Interviewer: The target is a DUF1918 domain-containing protein from Streptomyces, possibly a single domain of it, and the binder is a 76-residue minibinder.

Target sequence: MSGERKRRAWVGDLIHDQDADRRGIVEDVRGGATWVLRPEYGPHRWTSQQPDRLRVIKTREERLRDCDT

Starting design: SLPLSPEQERYKAQARKLLIKMKSLIKELRKSGASEEDLREIERIYELDKFVVGQDNPEIEIAYKGMIQMYNYWAN

The predicted pose of the binder on its target:
Amino acid sequence: MSGERKRRAWVGDLIHDQDADRRGIVEDVRGGATWVLRPEYGPHRWTSQQPDRLRVIKTREERLRDCDT
Amino acid sequence: SLPLSPEQERYKAQARKLLIKMKSLIKELRKSGASEEDLREIERIYELDKFVVGQDNPEIEIAYKGMIQMYNYWAN
Repeated sequence: MSGERKRRAWVGDLIHDQDADRRGIVEDVRGGATWVLRPEYGPHRWTSQQPDRLRVIKTREERLRDCDT
Repeated sequence: SLPLSPEQERYKAQARKLLIKMKSLIKELRKSGASEEDLREIERIYELDKFVVGQDNPEIEIAYKGMIQMYNYWAN
């Protein structure tokens, strides 16, 4: 898998769900088909089966890395 | 950093076990002739996860679940 491929939403990514018009963190991917999303704050999850409509705002690496600090 | 809760500590322990499996997976991928580009990528991810697991990261649950997804992606 090359680093040139556009990044699909991954568990831990901060995304914008274009269908729900909401930002969320990918919490889980069930069965390879259902993305489970939650807001950064608060408990209400939602799901998407349209991964191409989840625009990655920050990758898991960017969120988890303490780079430059 | 702040101390982890007991639940977070359980995720950290699970993540440490998964790091061992990831290291074994990297060995198997190298042995099976995975490209250097692929090996470089998974090794970079492994080092990030190792660093994160070594910290008291309050998002350890999400980090762990992302590690599972990455492990499964590379294992299949």

How does this design sit?

Designer: It uses its second and third helices. On helix 3, Q69, M70 and Y73 gather around the target's loop residue W10, while I62 rests on the target's I25. On helix 2, L48 and V52 lie against a target helix, where binder R44 and D49 form salt bridges with target E61 and R60. Binder E59, in a loop, pairs with target R63. All the structures and binding effects discussed here are computed, not measured.

Interviewer: What does I62Y do to the binder?

Designer: Predicted affinity falls. The isoleucine on helix 3 lies against I25 in a target strand, and with tyrosine the binder cannot be placed reliably. A large aromatic ring may fit this spot less well than a compact aliphatic side chain.

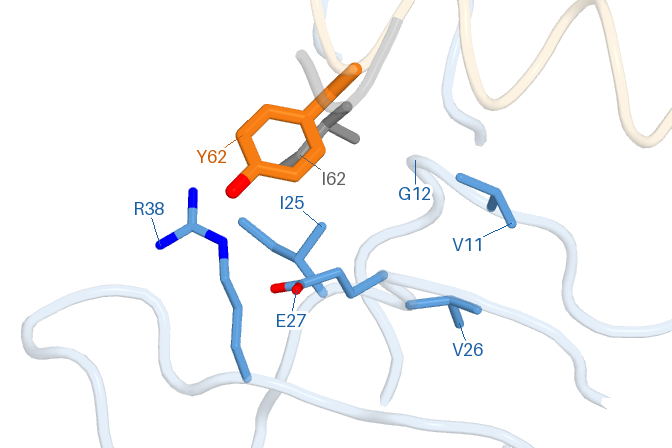
I62Y near target V11, I25 and E27, with the old side chain gray, the new one orange and target residues blue. The close-ups each come from a single predicted structure, whose polar contacts are dashed; some don't hold up in repeat predictions, and the text doesn't count them.

Interviewer: How about D38W/F51K/K65Y?

Designer: It scores below the starting design. D38 and F51 on helix 2 have no lasting contact with the target, and K65 on helix 3 only grazes target V11 and E27. The variant's placement is uncertain, so contacts neither explain the loss nor single out a mutation.

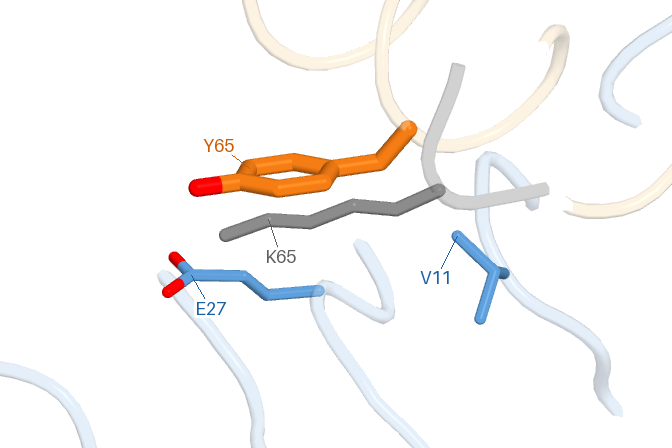
K65Y with target V11 and E27.

Interviewer: And Q69I?

Designer: The predicted effect is negative. This helix 3 glutamine leans on target W10 and hydrogen bonds to both that residue and the backbone of target V11. No dependable arrangement emerges with isoleucine. Its side chain cannot hydrogen bond, which is a plausible cause.

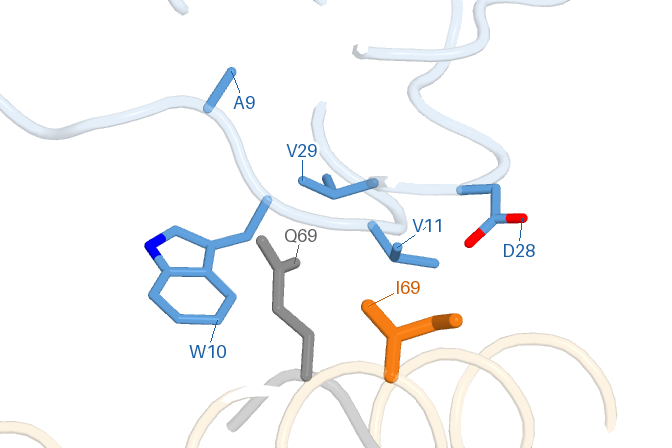
Q69I with target A9, W10, V11 and V29.

Interviewer: What happens with I45M?

Designer: The modelled interface improves, making this the best design so far. Isoleucine on helix 2 only brushes target R60 and E61, whereas methionine settles against that E61, probably because it is longer and more flexible. Even a charged residue offers carbon atoms to pack against. Binder Q69 loses its hydrogen bond to target W10, so that particular bond seems dispensable.

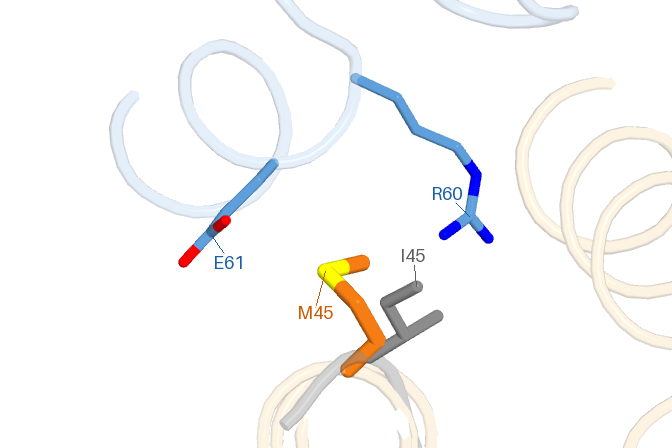
I45M with target R60 and E61.

Interviewer: With M45 in place, what does M67Y/Q69Y/M70L do?

Designer: It comes out behind in the prediction. All three are on helix 3: M67 skims target R60, Q69 contacts target W10 and bonds to the V11 backbone, and M70 lies against target W10 and R60. The variant has no clear binding position. Losing the glutamine may contribute, as Q69I suggests, but the effects cannot be separated.

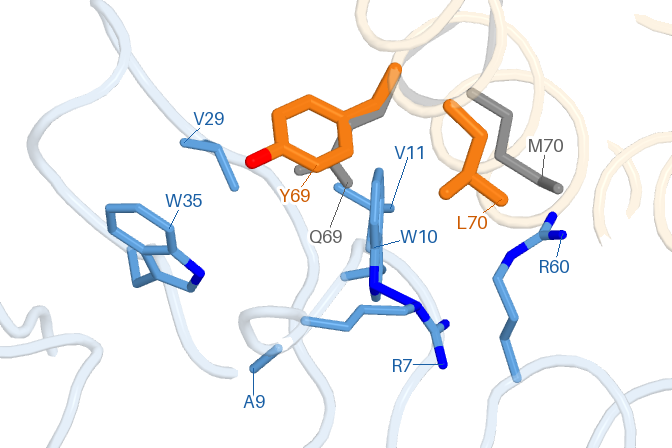
Q69Y/M70L with target W10, V11, W35 and R60.

Interviewer: What about L48W/I62H/Q69F?

Designer: Predicted affinity falls sharply. Beforehand, L48 on helix 2 nestles among target E61, L64 and R65, while I62 and Q69 hold the target's I25 and its W10 loop. Afterwards the complex is poorly defined. Putting rings at three contact sites may demand more room than the surface offers.

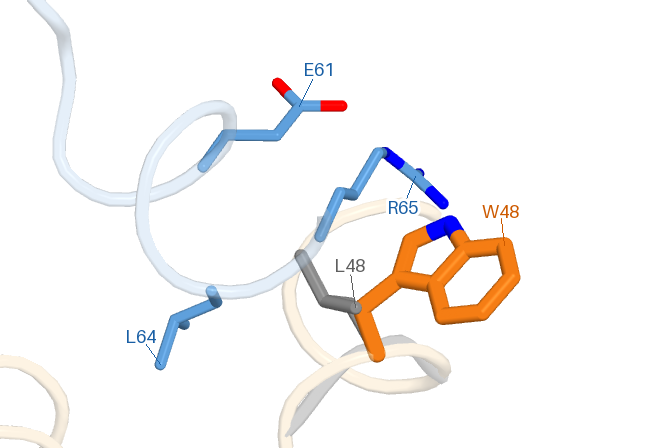
L48W with target E61, L64 and R65, the variant laid onto the earlier design's pose.

Interviewer: How does E37Q fare?

Designer: Predicted affinity is essentially unchanged, and the mutation is not kept. Neither glutamate nor glutamine at this helix 2 position engages the target consistently. Binder M70 loses its packing against target R60, with little apparent consequence.

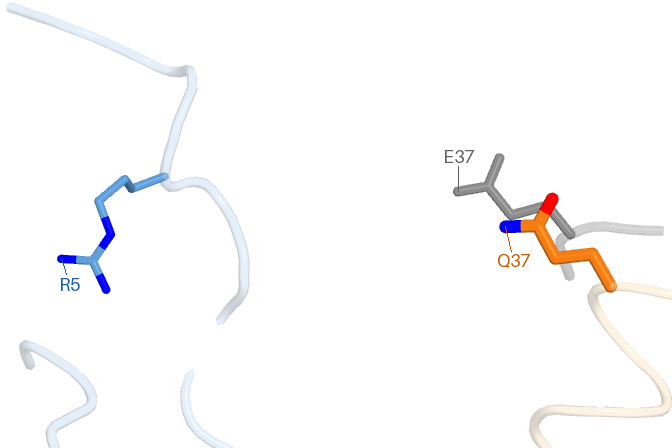
E37Q with target R5.

Interviewer: And I62T?

Designer: It scores far below the best design so far. Isoleucine packs against target I25, while the threonine variant finds no convincing fit. Threonine is similarly branched but smaller and polar. Together with tyrosine and, less directly, histidine, it suggests that this site needs both a nonpolar character and a suitable size.

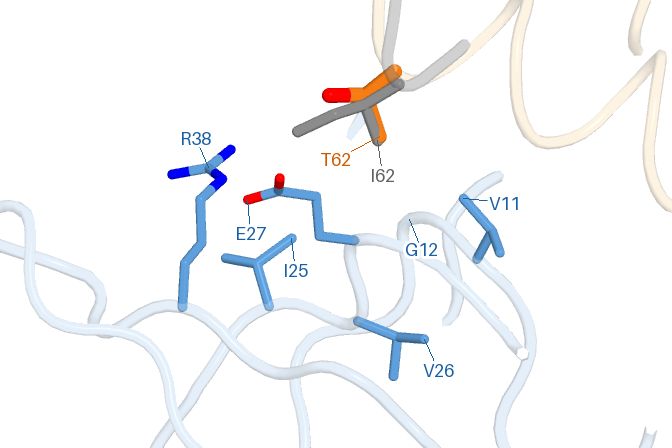
I62T with target V11, I25 and E27.

Interviewer: What does L48K do?

Designer: The modelled interface deteriorates. Leucine's seat on target E61, L64 and R65 gives way to an uncertain placement. Lysine might seem a partner for the glutamate, but it would also bring positive charge near the arginine. Nonpolar packing appears to suit the site better.

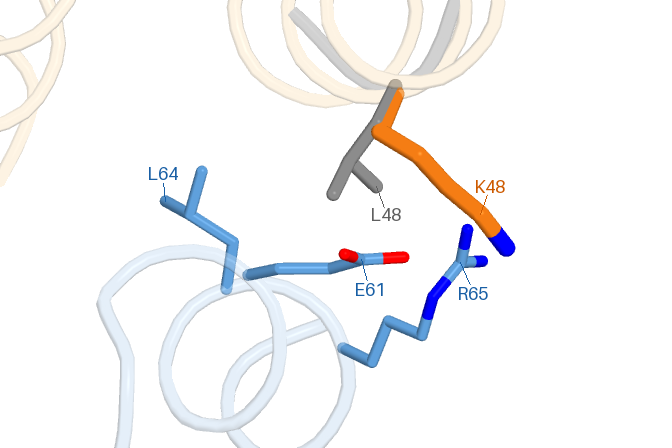
L48K with target E61, L64 and R65, the variant superimposed on the earlier design's pose.

Interviewer: What about R44E/N57H/I68K?

Designer: It comes out ahead in the prediction, and all three mutations carry forward. Their own contacts do not explain why. On helix 2, position 44 trades a salt bridge with target E61 for a like-charge approach. Loop position 57 still just grazes target L64, and position 68 on helix 3 has no stable contact either way.

The binder shifts, however. Its E41 gains a salt bridge with target R7, plus a hydrogen bond and packing with target W10. Meanwhile binder M45, L48 and V52 lose packing against target E61, R65 and L64, respectively. The new seating may supply the benefit, but no single mutation can be credited.

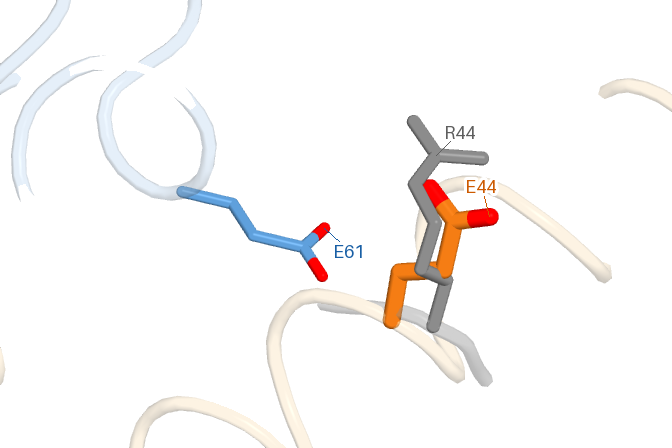
R44E with target E61, the old binder laid onto the new pose.

Interviewer: From that design, what does G66N do?

Designer: Predicted affinity rises greatly, and this becomes the best design so far. The helix 3 glycine hardly reaches target V11. Asparagine packs against target V11 and R60, hydrogen bonding to the V11 backbone and to R60. Binder K68 also gains a salt bridge with target D28. The short amide seems to fill a gap and link the target's loop and helix.

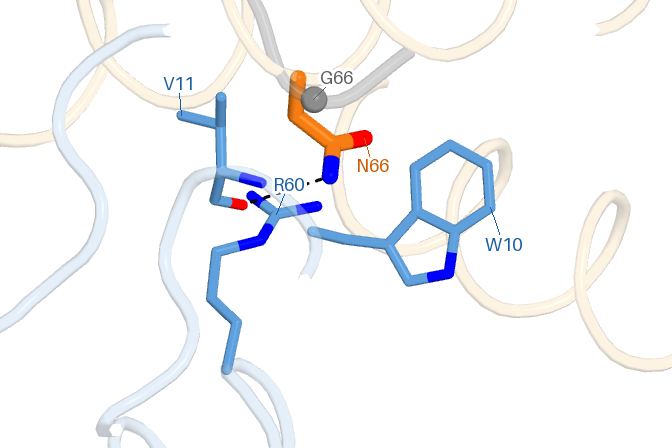
G66N with target W10, V11 and R60.

Interviewer: How does D49F turn out?

Designer: The predicted effect is strongly negative. Aspartate on helix 2 forms a salt bridge with target R60, while phenylalanine finds no lasting partner. Binder L48 also loses its packing on that arginine, and binder E59 switches to it from target R63. That substitute pairing apparently cannot replace a negative charge at position 49.

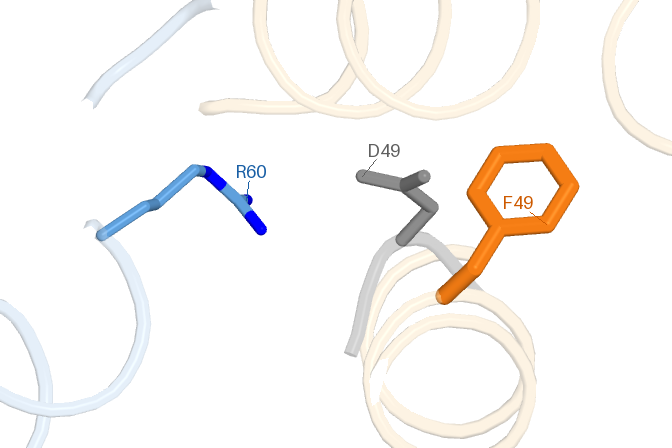
D49F with target R60.

Interviewer: And E41Q/M45Q/K68S?

Designer: The modelled interface deteriorates severely. Before the change, E41 pairs with target R7 and bonds to target W10, M45 rests on that tryptophan, and K68 pairs with target D28. The variant cannot be positioned with confidence. Removing those charges while making position 45 polar could be costly, though this trial cannot apportion the loss.

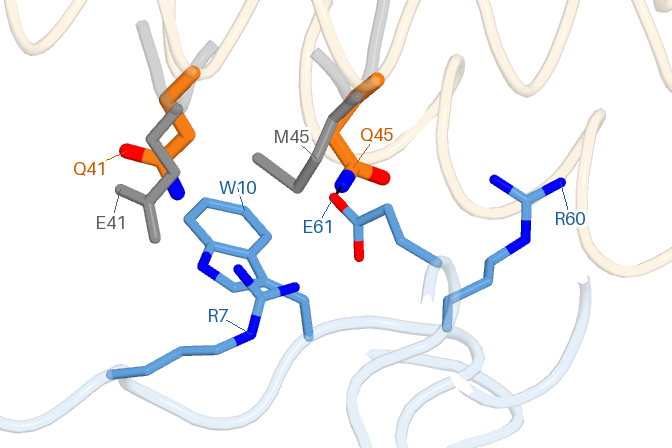
E41Q/M45Q with target R7, W10, R60 and E61.

Interviewer: What happens with M45D/V52Y/K65N?

Designer: It comes out far behind in the prediction, despite new contacts. Position 45 exchanges packing on target W10 for a salt bridge with target R60. Y52 on helix 2 presses on target L64, which valine only brushed, and binder E59 gains a bridge to target R38. N65 keeps lysine's packing on target V11 and D28, but swaps the D28 salt bridge for a hydrogen bond to the target's E27 backbone. The lost interactions may matter more than those gained.

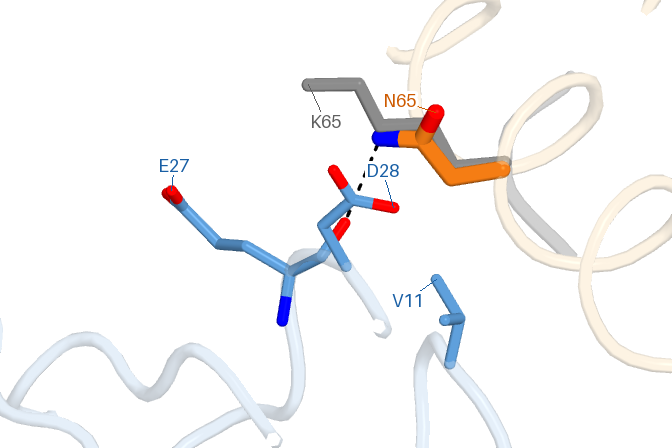
K65N with target V11, E27 and D28.

Interviewer: What does Q69W do?

Designer: Predicted affinity falls steeply. Glutamine by now hydrogen bonds to the backbones of target A9 and V11 and fits among target W10, V11 and V29. With tryptophan, the binding geometry is unresolved. Like the other replacements here, it probably cannot reproduce the amide's bonds to the loop.

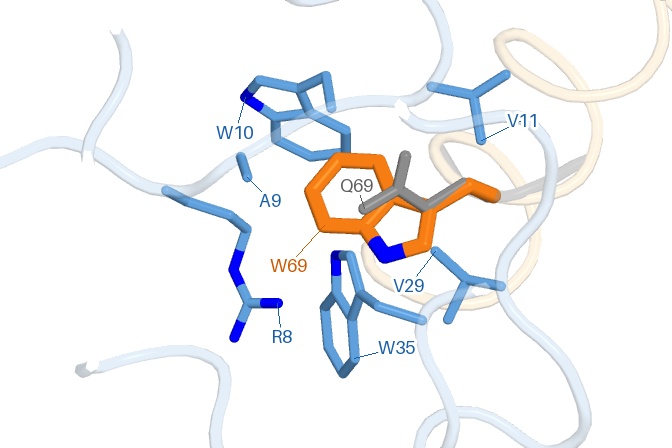
Q69W with target A9, W10, V11 and V29, the variant laid onto the earlier design's pose.

Interviewer: How about M45L/L48F/N66I?

Designer: It scores far below the best design so far. M45 covers target W10, L48 sits on target R60, E61 and L64, and N66 bonds to target V11 and R60. No trustworthy placement emerges for the variant. Isoleucine cannot make asparagine's side-chain hydrogen bonds, but the altered shapes at 45 and 48 could also matter.

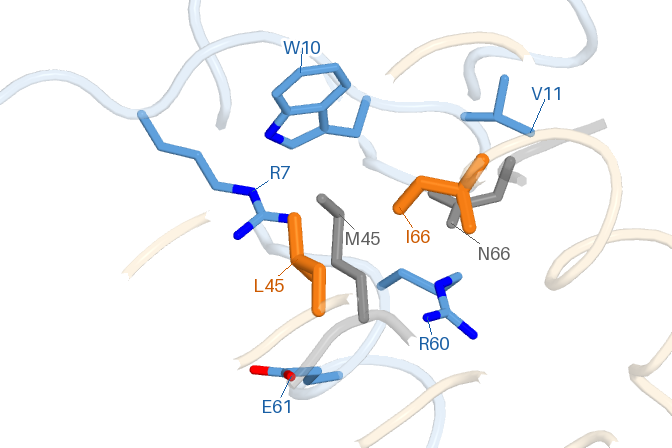
M45L/N66I with target W10, V11 and R60.

Interviewer: Which design is best overall?

Designer: The one carrying R44E/I45M/N57H/G66N/I68K. It scores far above the start, and its interface is predicted with confidence.

Final design: SLPLSPEQERYKAQARKLLIKMKSLIKELRKSGASEEDLREIEEMYELDKFVVGQDHPEIEIAYKNMKQMYNYWAN

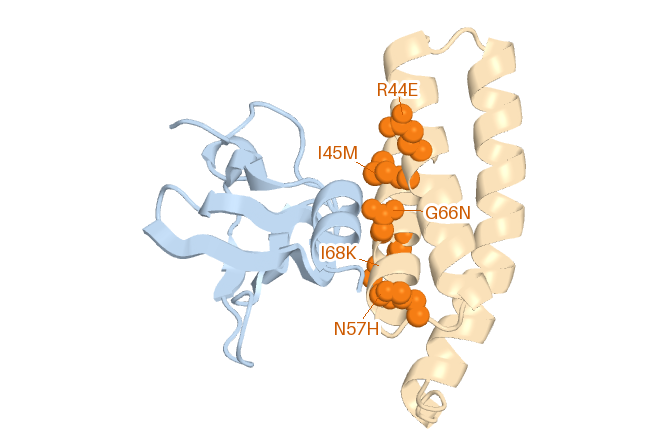
The whole final complex, with the target pale blue, the binder pale orange and side chains that differ from the start as orange spheres.

Interviewer: What does this target want from a binder?

Designer: The predictions favor amide side chains that hydrogen bond to the backbone of the target's loop from A9 to V11. Binder N66 and Q69 do this, and single mutations support both. Around them, the models favor hydrophobic packing: binder M45, M70 and Y73 on target W10, binder I62 on target V11, and binder L48 on the target helix.

They also favor complementary charges. Binder D49 with target R60 has the most direct support. Binder E41 and E59 pair with target R7 and R63, and binder K65 and K68 with target D28, though no trial isolates these.

The predictions argue against replacing Q69 with a hydrophobic or aromatic residue, putting a polar or aromatic residue at 62, placing lysine at 48, or trading the charge at 49 for a ring. Aromatics at 48 and polar residues at 45 also look unfavorable, but appear only alongside other mutations.